# Nanobody replacements against dihydrofolate reductase

The target was dihydrofolate reductase from Actinomycetes.

Target sequence: MNVGLIWAQTPDGVIGAGNAIPWRLPEDMAHFKATTLGHPVVMGRKTWDSLPPRFRPLSGRRNIVVTRDARWEAEGAERAGSVSQALEIAARSTEALDIAARSTEPTATVWVIGGGEIYRAALPHATTLSVTEVDTTVPGDTHAPTPGPQWQPAEDRGWATSATGLRYRIRTYTRPAAPRP

Starting nanobody, numbered sequentially along the chain: EVQLVESGGGLVQPGGSLRLSCAASGFTISSGPMAWFRQAPGKEREGVSGIIPLVGITYYADSVKGRFTISSDNAKNTVYLQMNSLRPEDTAVYYCARSNGFFYPSLEPEYFDYWGKGTLVTVSS

Predicted complex (target, then binder):
Amino acid sequence: MNVGLIWAQTPDGVIGAGNAIPWRLPEDMAHFKATTLGHPVVMGRKTWDSLPPRFRPLSGRRNIVVTRDARWEAEGAERAGSVSQALEIAARSTEALDIAARSTEPTATVWVIGGGEIYRAALPHATTLSVTEVDTTVPGDTHAPTPGPQWQPAEDRGWATSATGLRYRIRTYTRPAAPRP
Amino acid sequence: EVQLVESGGGLVQPGGSLRLSCAASGFTISSGPMAWFRQAPGKEREGVSGIIPLVGITYYADSVKGRFTISSDNAKNTVYLQMNSLRPEDTAVYYCARSNGFFYPSLEPEYFDYWGKGTLVTVSS
């Protein structure tokens, strides 16, 4: 199972401000959907609570919510007590969906979608980062994690201009082959 | 208990100005996005302007850009809407609203979970 993290940031690493993303970037919303649709997604309780009701749960994806509150439950979500447990849950399929369909896919991907503490806890497990760079300066109270030097950028198509006028770039970062499974 | 209390509505002539206030209690306005909405008789509620008070980022519906200014005073836990160059079409009940958060700046009503009772603004000769 592959673990991916996905976020958007300013050049100075801001990913959020006041429990909100302070820019409009429809192309990044489309990228987020295209990347995560059909995959399990892992998020913290605070990120779940910030989803508007019509996006809670995110449709077409297993929604796994990390919280230490053992009594927490929500329709459309699976609870996990830790990021490690969330990743374990994401690797499991329903027994009715037949293991044979999954056995021909050696790597399924789970996407970690925030927030900041969840990203930091998941980063040691990750082999892929999808990072949208947004060419704007905004004050923020939440910053992206800093990946170590083993993370290498993959080629992309470079900078583009959004319908909203913002310049942005979507890049994938990968780690070199891991020394252990 | 979360409360949002609007004030400052009234009767004003076309071209005039009015300042609305939204006093919040039961939460800190810097904890999430805030917005003003309005509803004219016989129409659906529509977004007017939004703010992220922690960092002061603002956004506006096209119909009010350049005429209305949203602001906050975080120490007073209050959001304001300065309305200039008022038109008869601005006549509506104006509501203050609070959101837990969103993926992008939004003026869609379903993104907001707490609402004030509103204050009436009438623009008429």

All structures and binding effects described here were predicted by computation, and none was measured.

## V55A and F102Y

The first mutant, carrying V55A and F102Y, performed about as well in silico as the starting design, which remained the baseline. In CDR2, valine had rested against target A17 and P139, and the shorter alanine only grazed them. In CDR3, tyrosine kept the phenylalanine's packing on target A20 but lost the backbone hydrogen bond to I21.

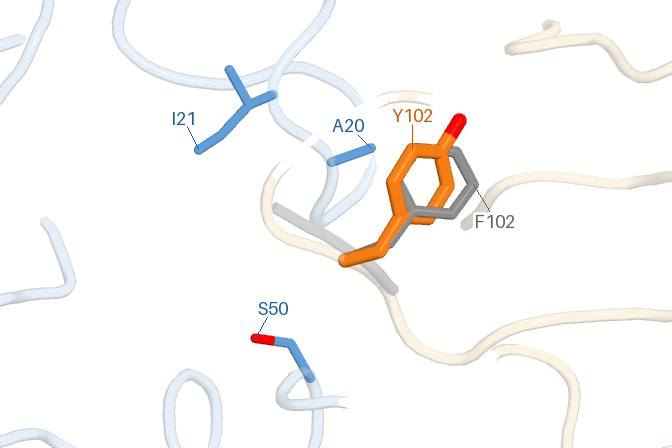
F102Y near target A20, I21 and S50, with the old side chain gray, the new one orange and target residues blue. Here and below, any dashes link polar atoms that lie close in one sampled model; the text counts only contacts that most of the models share.

## Y104G and P105L

Together, Y104G and P105L in CDR3 were predicted to boost binding, and this mutant became the baseline. Tyrosine had packed against target R24 and M29, and proline against P22, W23 and R24, whereas their successors made only glancing contacts. However, the pose shifted. Binder G101 now formed a backbone hydrogen bond with target I21, and binder F103 lay against target M29, P52 and F55. A more flexible loop may have settled better, though neither replacement could be credited alone.

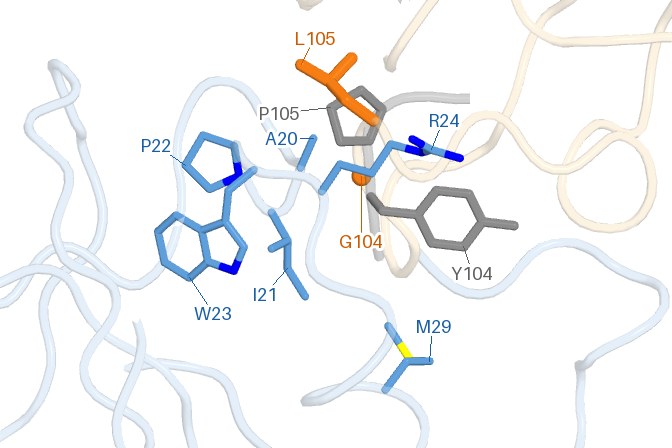
Y104G and P105L beside target residues A20 through R24 and M29.

## I57L, L105S and L107S

The combination of I57L, L105S and L107S was computed to be strongly unfavorable and was discarded. No reliable pose emerged. In the baseline, binder I57 in CDR2 had leaned on target P139, while both CDR3 leucines brushed R24. Small, polar serines may have removed hydrophobic support from the loop.

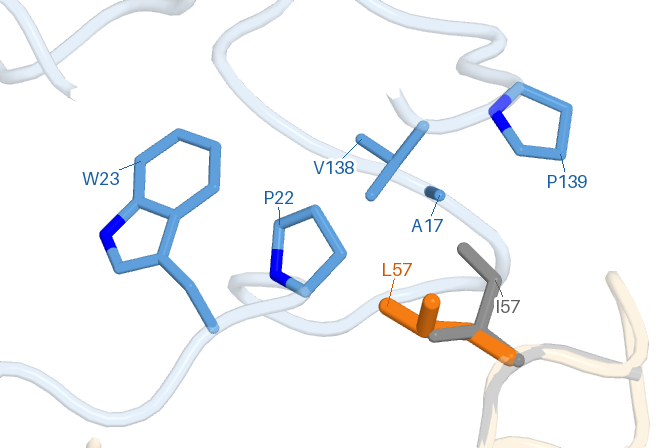
I57L overlaid on the baseline pose, near target A17, P22, V138 and P139.

## S31T, I57V and S106I

With S31T, I57V and S106I, predicted binding was essentially unchanged, so the baseline stood. Threonine in CDR1 skimmed target N19, as serine had. The valine packed on target P22 in place of P139, and the new CDR3 isoleucine reached target M29, where serine had only brushed R24. These rearranged hydrophobic contacts brought no net benefit.

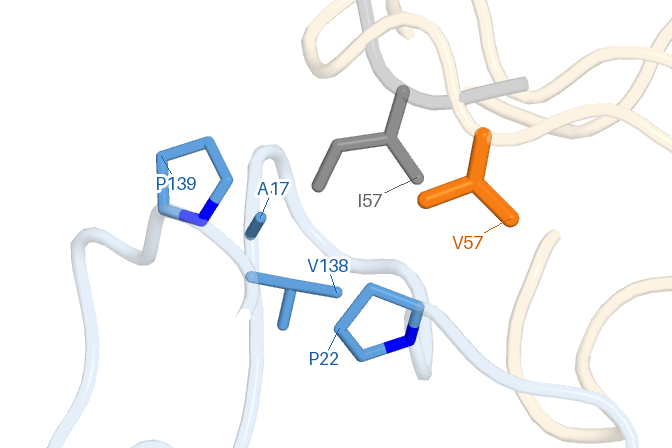
I57V among target A17, P22, V138 and P139.

## S31W, G101Q and G104W

A mutant with S31W, G101Q and G104W underperformed badly in silico and was dropped. It could not be placed confidently on the target. Binder G101 had hydrogen-bonded to the backbone of target I21, while binder S31 and G104 lay lightly against the N19 to I21 stretch. Large side chains at these close approaches probably caused crowding.

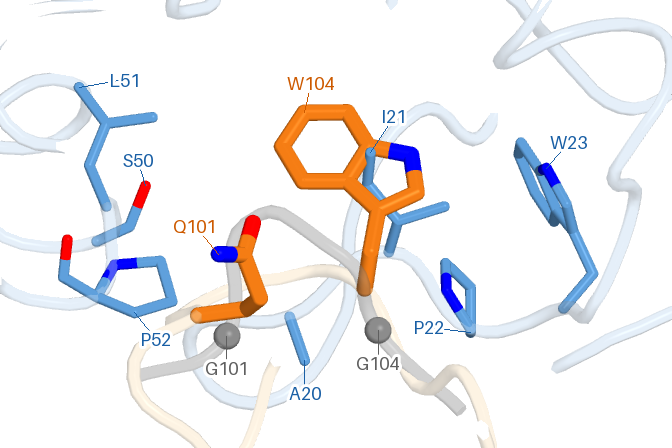
G101Q and G104W on the baseline pose, with target A20 through W23 and S50 through P52.

## Y59F and S106A

The pair Y59F and S106A was predicted to diminish binding and was not kept. Each replacement removed a hydroxyl group. In CDR2, tyrosine had packed on target R24, and phenylalanine extended this to P22 and W23. Alanine grazed R24 just as serine had. These contacts did not explain the decline.

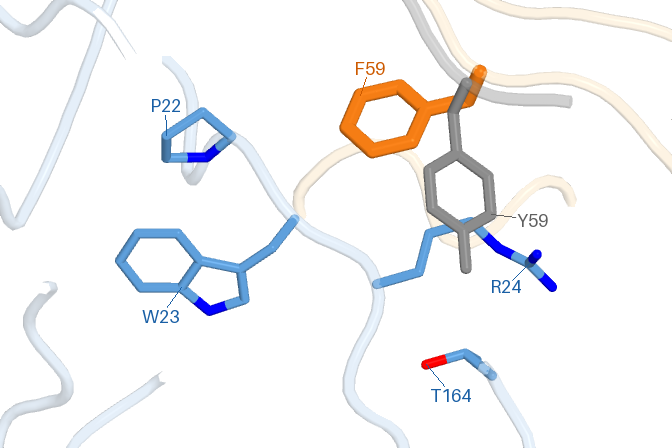
Y59F near target P22, W23, R24 and T164.

## I52L and G104A

Predicted binding was much weaker with I52L and G104A, leaving the baseline in place. Leucine in CDR2 retained target A20 and P22 but lost G18, and alanine only brushed target I21. Binder G101 also lost its backbone bond to I21, and binder F102 left target F32. Even an added methyl group may have disturbed CDR3, although the altered branching at binder position 52 could also have mattered.

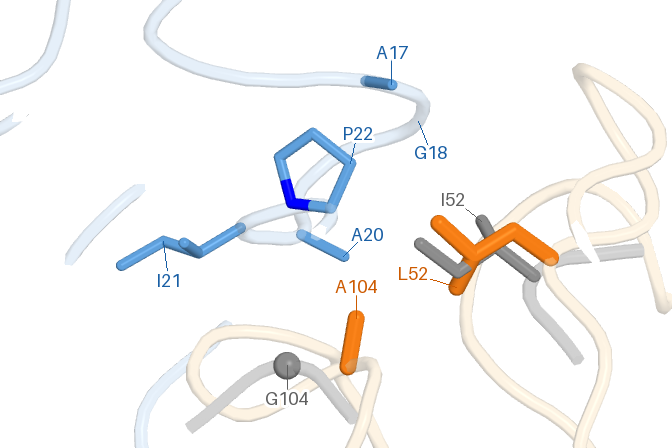
I52L and G104A beside target A17, G18, A20, I21 and P22.

## P33R, I57S and G101I

Introducing P33R, I57S and G101I was computed to be highly unfavorable, and the mutant was set aside. Its binding mode was unresolved. Binder P33 in CDR1 and I57 in CDR2 had made nonpolar contacts with target A20 and P139, respectively, which charged or polar residues would plausibly suit less well. Isoleucine may also have obstructed the backbone approach that glycine had allowed to target I21.

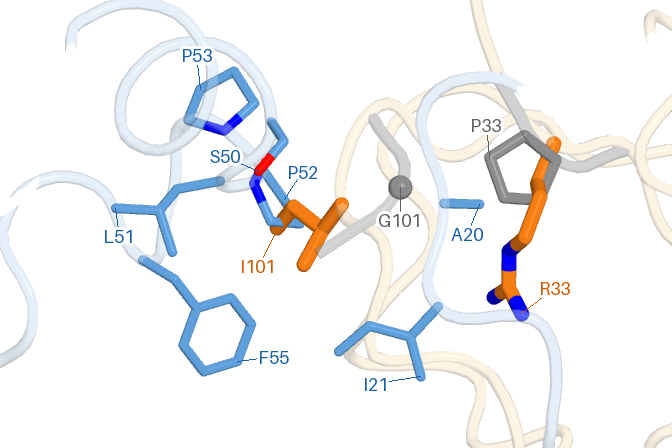
P33R and G101I superimposed on the baseline pose, near target A20, I21, S50 through P53 and F55.

## F103N, G104I and D113K

The CDR3 replacements F103N, G104I and D113K were predicted to diminish binding sharply and were not retained. The model found no dependable pose. Binder F103 had covered a hydrophobic patch of target M29, P52 and F55, a likely poor match for asparagine. The other replacements added bulk beside target I21 and reversed a charge next to target P53.

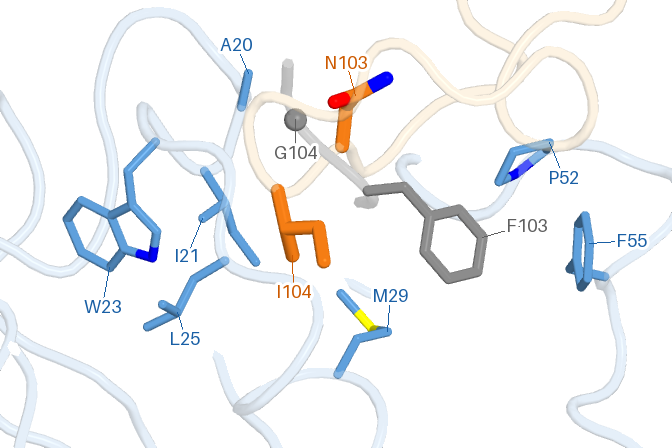
F103N and G104I placed on the baseline pose, with target I21, W23, M29, P52 and F55.

## F103H and G104A

With F103H and G104A, the mutant again underperformed the baseline by a wide margin in silico and was rejected. Its position on the target was uncertain. Histidine kept a ring but offered a more polar face to target M29, P52 and F55. Since G104A had already appeared in a poor mutant, histidine could not be singled out.

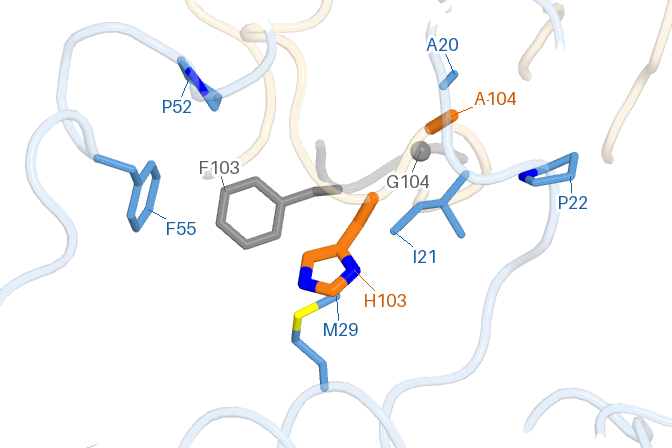
F103H and G104A mapped onto the baseline pose, near target I21, M29, P52 and F55.

## S31T, S99G and L107I

The mutant combining S31T, S99G and L107I outperformed the baseline in silico and replaced it. Threonine made a backbone hydrogen bond to target N19, which serine had merely grazed. In CDR3, positions 99 and 107 gave up faint contacts with target P52 and R24, respectively. Elsewhere, binder L54 gained packing on target D141, V55 on P139, and F102 on I113, although binder Y59 left R24.

S31T had earlier appeared without that bond in a mutant with no net gain, so the benefit may have depended on accompanying adjustments in CDR3.

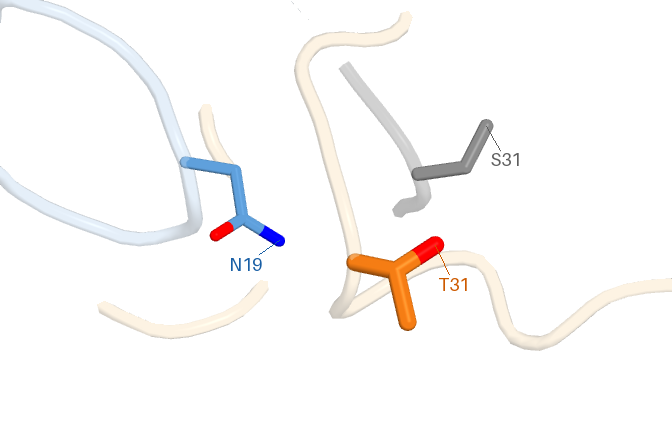
S31T next to target N19.

## N100Q, F103V and S106Y

Predicted binding was weaker after N100Q, F103V and S106Y, and the baseline was kept. The longer glutamine still packed along target S50 to P52 but lost asparagine's hydrogen bond to the D49 backbone. Valine held target P52 without reaching M29 or F55. Tyrosine, unlike serine, packed on target R24, L25, P26 and M29 and hydrogen-bonded to the L25 backbone. Those additions apparently could not offset the losses, which included binder F102's contacts with target T47 and I113.

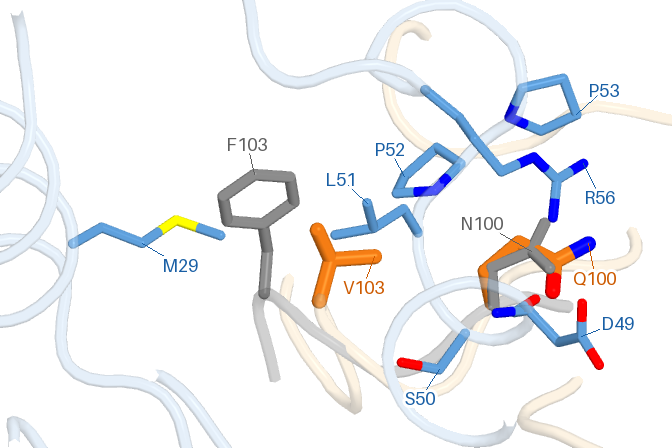
N100Q and F103V near target M29, D49 through P53 and R56.

## T31V, L105Y and S106L

The set T31V, L105Y and S106L was computed to be very unfavorable and went no further. No convincing complex was obtained. Valine removed the hydroxyl from the residue bonded to target N19. Binder L105 had by now been packing on target P22 and W23, with a backbone hydrogen bond to W23, and tyrosine may have been too bulky there. Binder S106 had had no stable contact to lose.

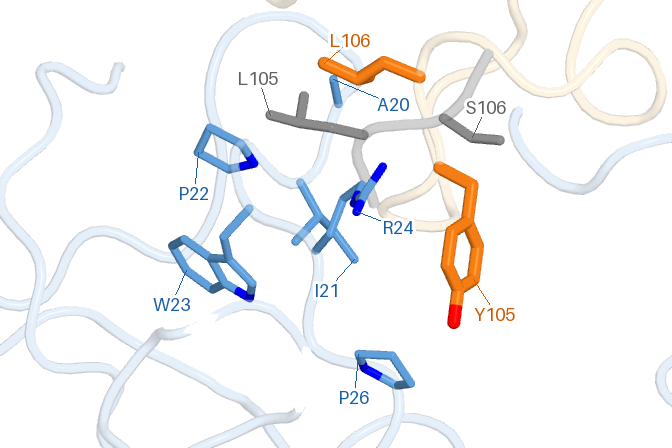
L105Y and S106L beside target A20 through R24 and P26.

## F103P and S106T

F103P with S106T was predicted to diminish binding greatly, so neither was carried forward. Proline kept target M29 but lost P52 and F55, while threonine added only a glancing contact with R24. Binder N100 and G101 lost their hydrogen bonds to the backbones of target D49 and S50, respectively. Proline's constrained backbone may have distorted this part of CDR3.

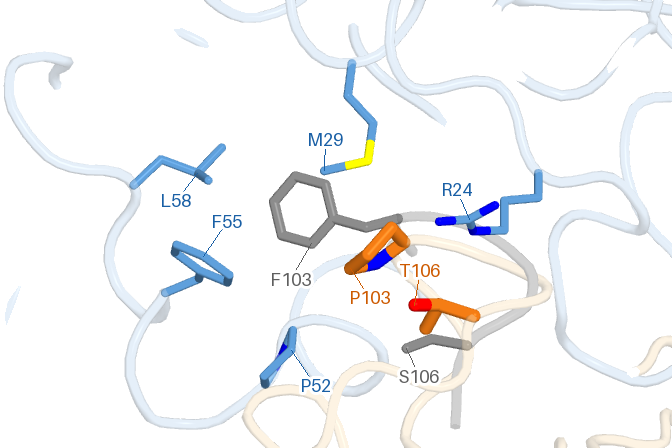
F103P and S106T with target R24, M29, P52, F55 and L58.

## I52L, G104D and L105W

A mutant bearing I52L, G104D and L105W fell far short of the baseline in silico and was abandoned. It yielded no trustworthy pose. Binder I52 and L105 had both packed against target P22, and G104 had lain close to target I21 and W23. Adding a charge and a large ring may have disrupted this largely nonpolar junction.

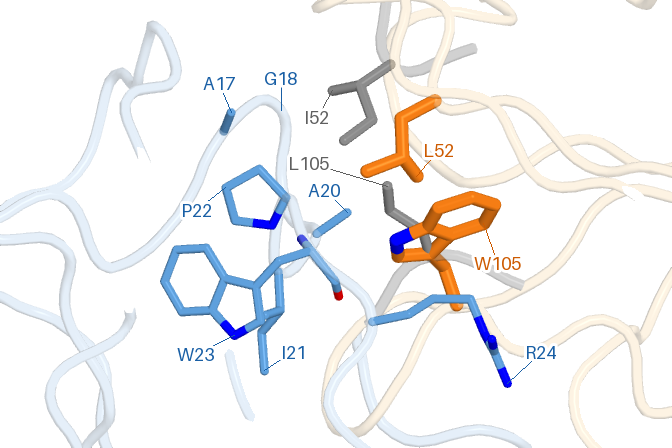
I52L and L105W near target A17, G18 and A20 through R24.

## T31S, G104Y and L105P

Restoring the starting residues through T31S, G104Y and L105P made predicted binding much weaker, and the baseline held. Tyrosine packed broadly on target R24, L25, P26 and M29. Proline packed on I21, W23 and R24, but leucine's backbone bond to W23 gave way to one with R24. Serine lost the bond to target N19, and binder N100 lost its bond to target D49. The loop's placement seemed to matter more than extensive packing by tyrosine.

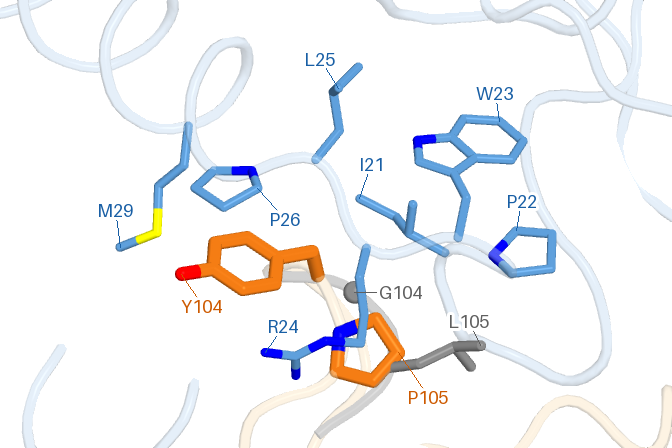
G104Y and L105P alongside target I21 through P26 and M29.

## I52Y, V55W and G101R

The replacements I52Y, V55W and G101R were computed to be strongly unfavorable and were not adopted. The pose could not be assigned with confidence. The compact binder residues I52 and V55 had fitted against target A17 and its nearby prolines, while G101 had formed backbone bonds with both target I21 and S50. The much larger side chains probably lacked room.

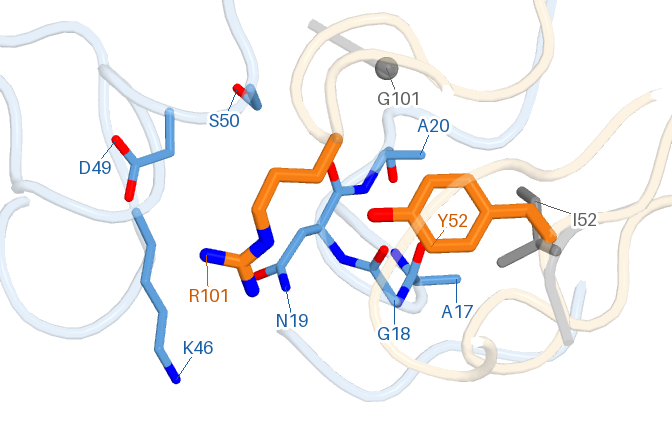
I52Y and G101R laid onto the baseline pose, near target A17 through A20, K46, D49 and S50.

## The best design and what the target favored

The best design carried S31T, S99G, Y104G, P105L and L107I. It far outperformed the starting nanobody in silico, although its modelled interface was only moderately confident.

Final sequence: EVQLVESGGGLVQPGGSLRLSCAASGFTISTGPMAWFRQAPGKEREGVSGIIPLVGITYYADSVKGRFTISSDNAKNTVYLQMNSLRPEDTAVYYCARGNGFFGLSIEPEYFDYWGKGTLVTVSS

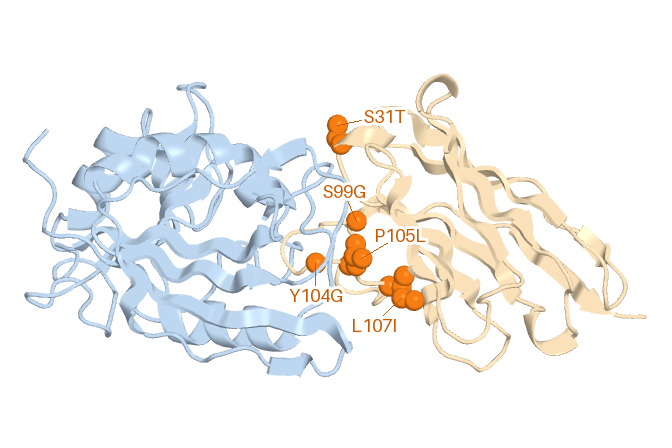
The whole final complex, with the target pale blue, the binder pale orange and side chains differing from the start as orange spheres.

The predictions favored an interface led by CDR3. Binder N100 had a polar side chain of suitable length to bond to the target D49 backbone, and G101 allowed backbone bonds with target I21 and S50. Binder F102 supplied an aromatic ring against target F32, T47, L51 and I113, and F103 another against target M29, P52 and F55. Glycine at binder position 104 and leucine at 105 suited the target I21 to W23 stretch. Binder E110, Y111 and D113 added packing along target P52 to F55.

In the other loops, the predictions favored threonine at binder position 31 beside target N19, and proline at 33 against target A20. Medium-sized aliphatic residues at binder positions 52, 54, 55 and 57 covered target A17, G18, P22, P139 and D141, with smaller ones tolerated at 55 and 57.

The predictions argued against adding side chains at binder positions 101 and 104, making 103 smaller or more polar, and placing bulky aromatics at 52, 55 or 105. Extra packing at 106 brought no evident gain. Because every mutant combined replacements, these preferences remained inferences about groups of changes.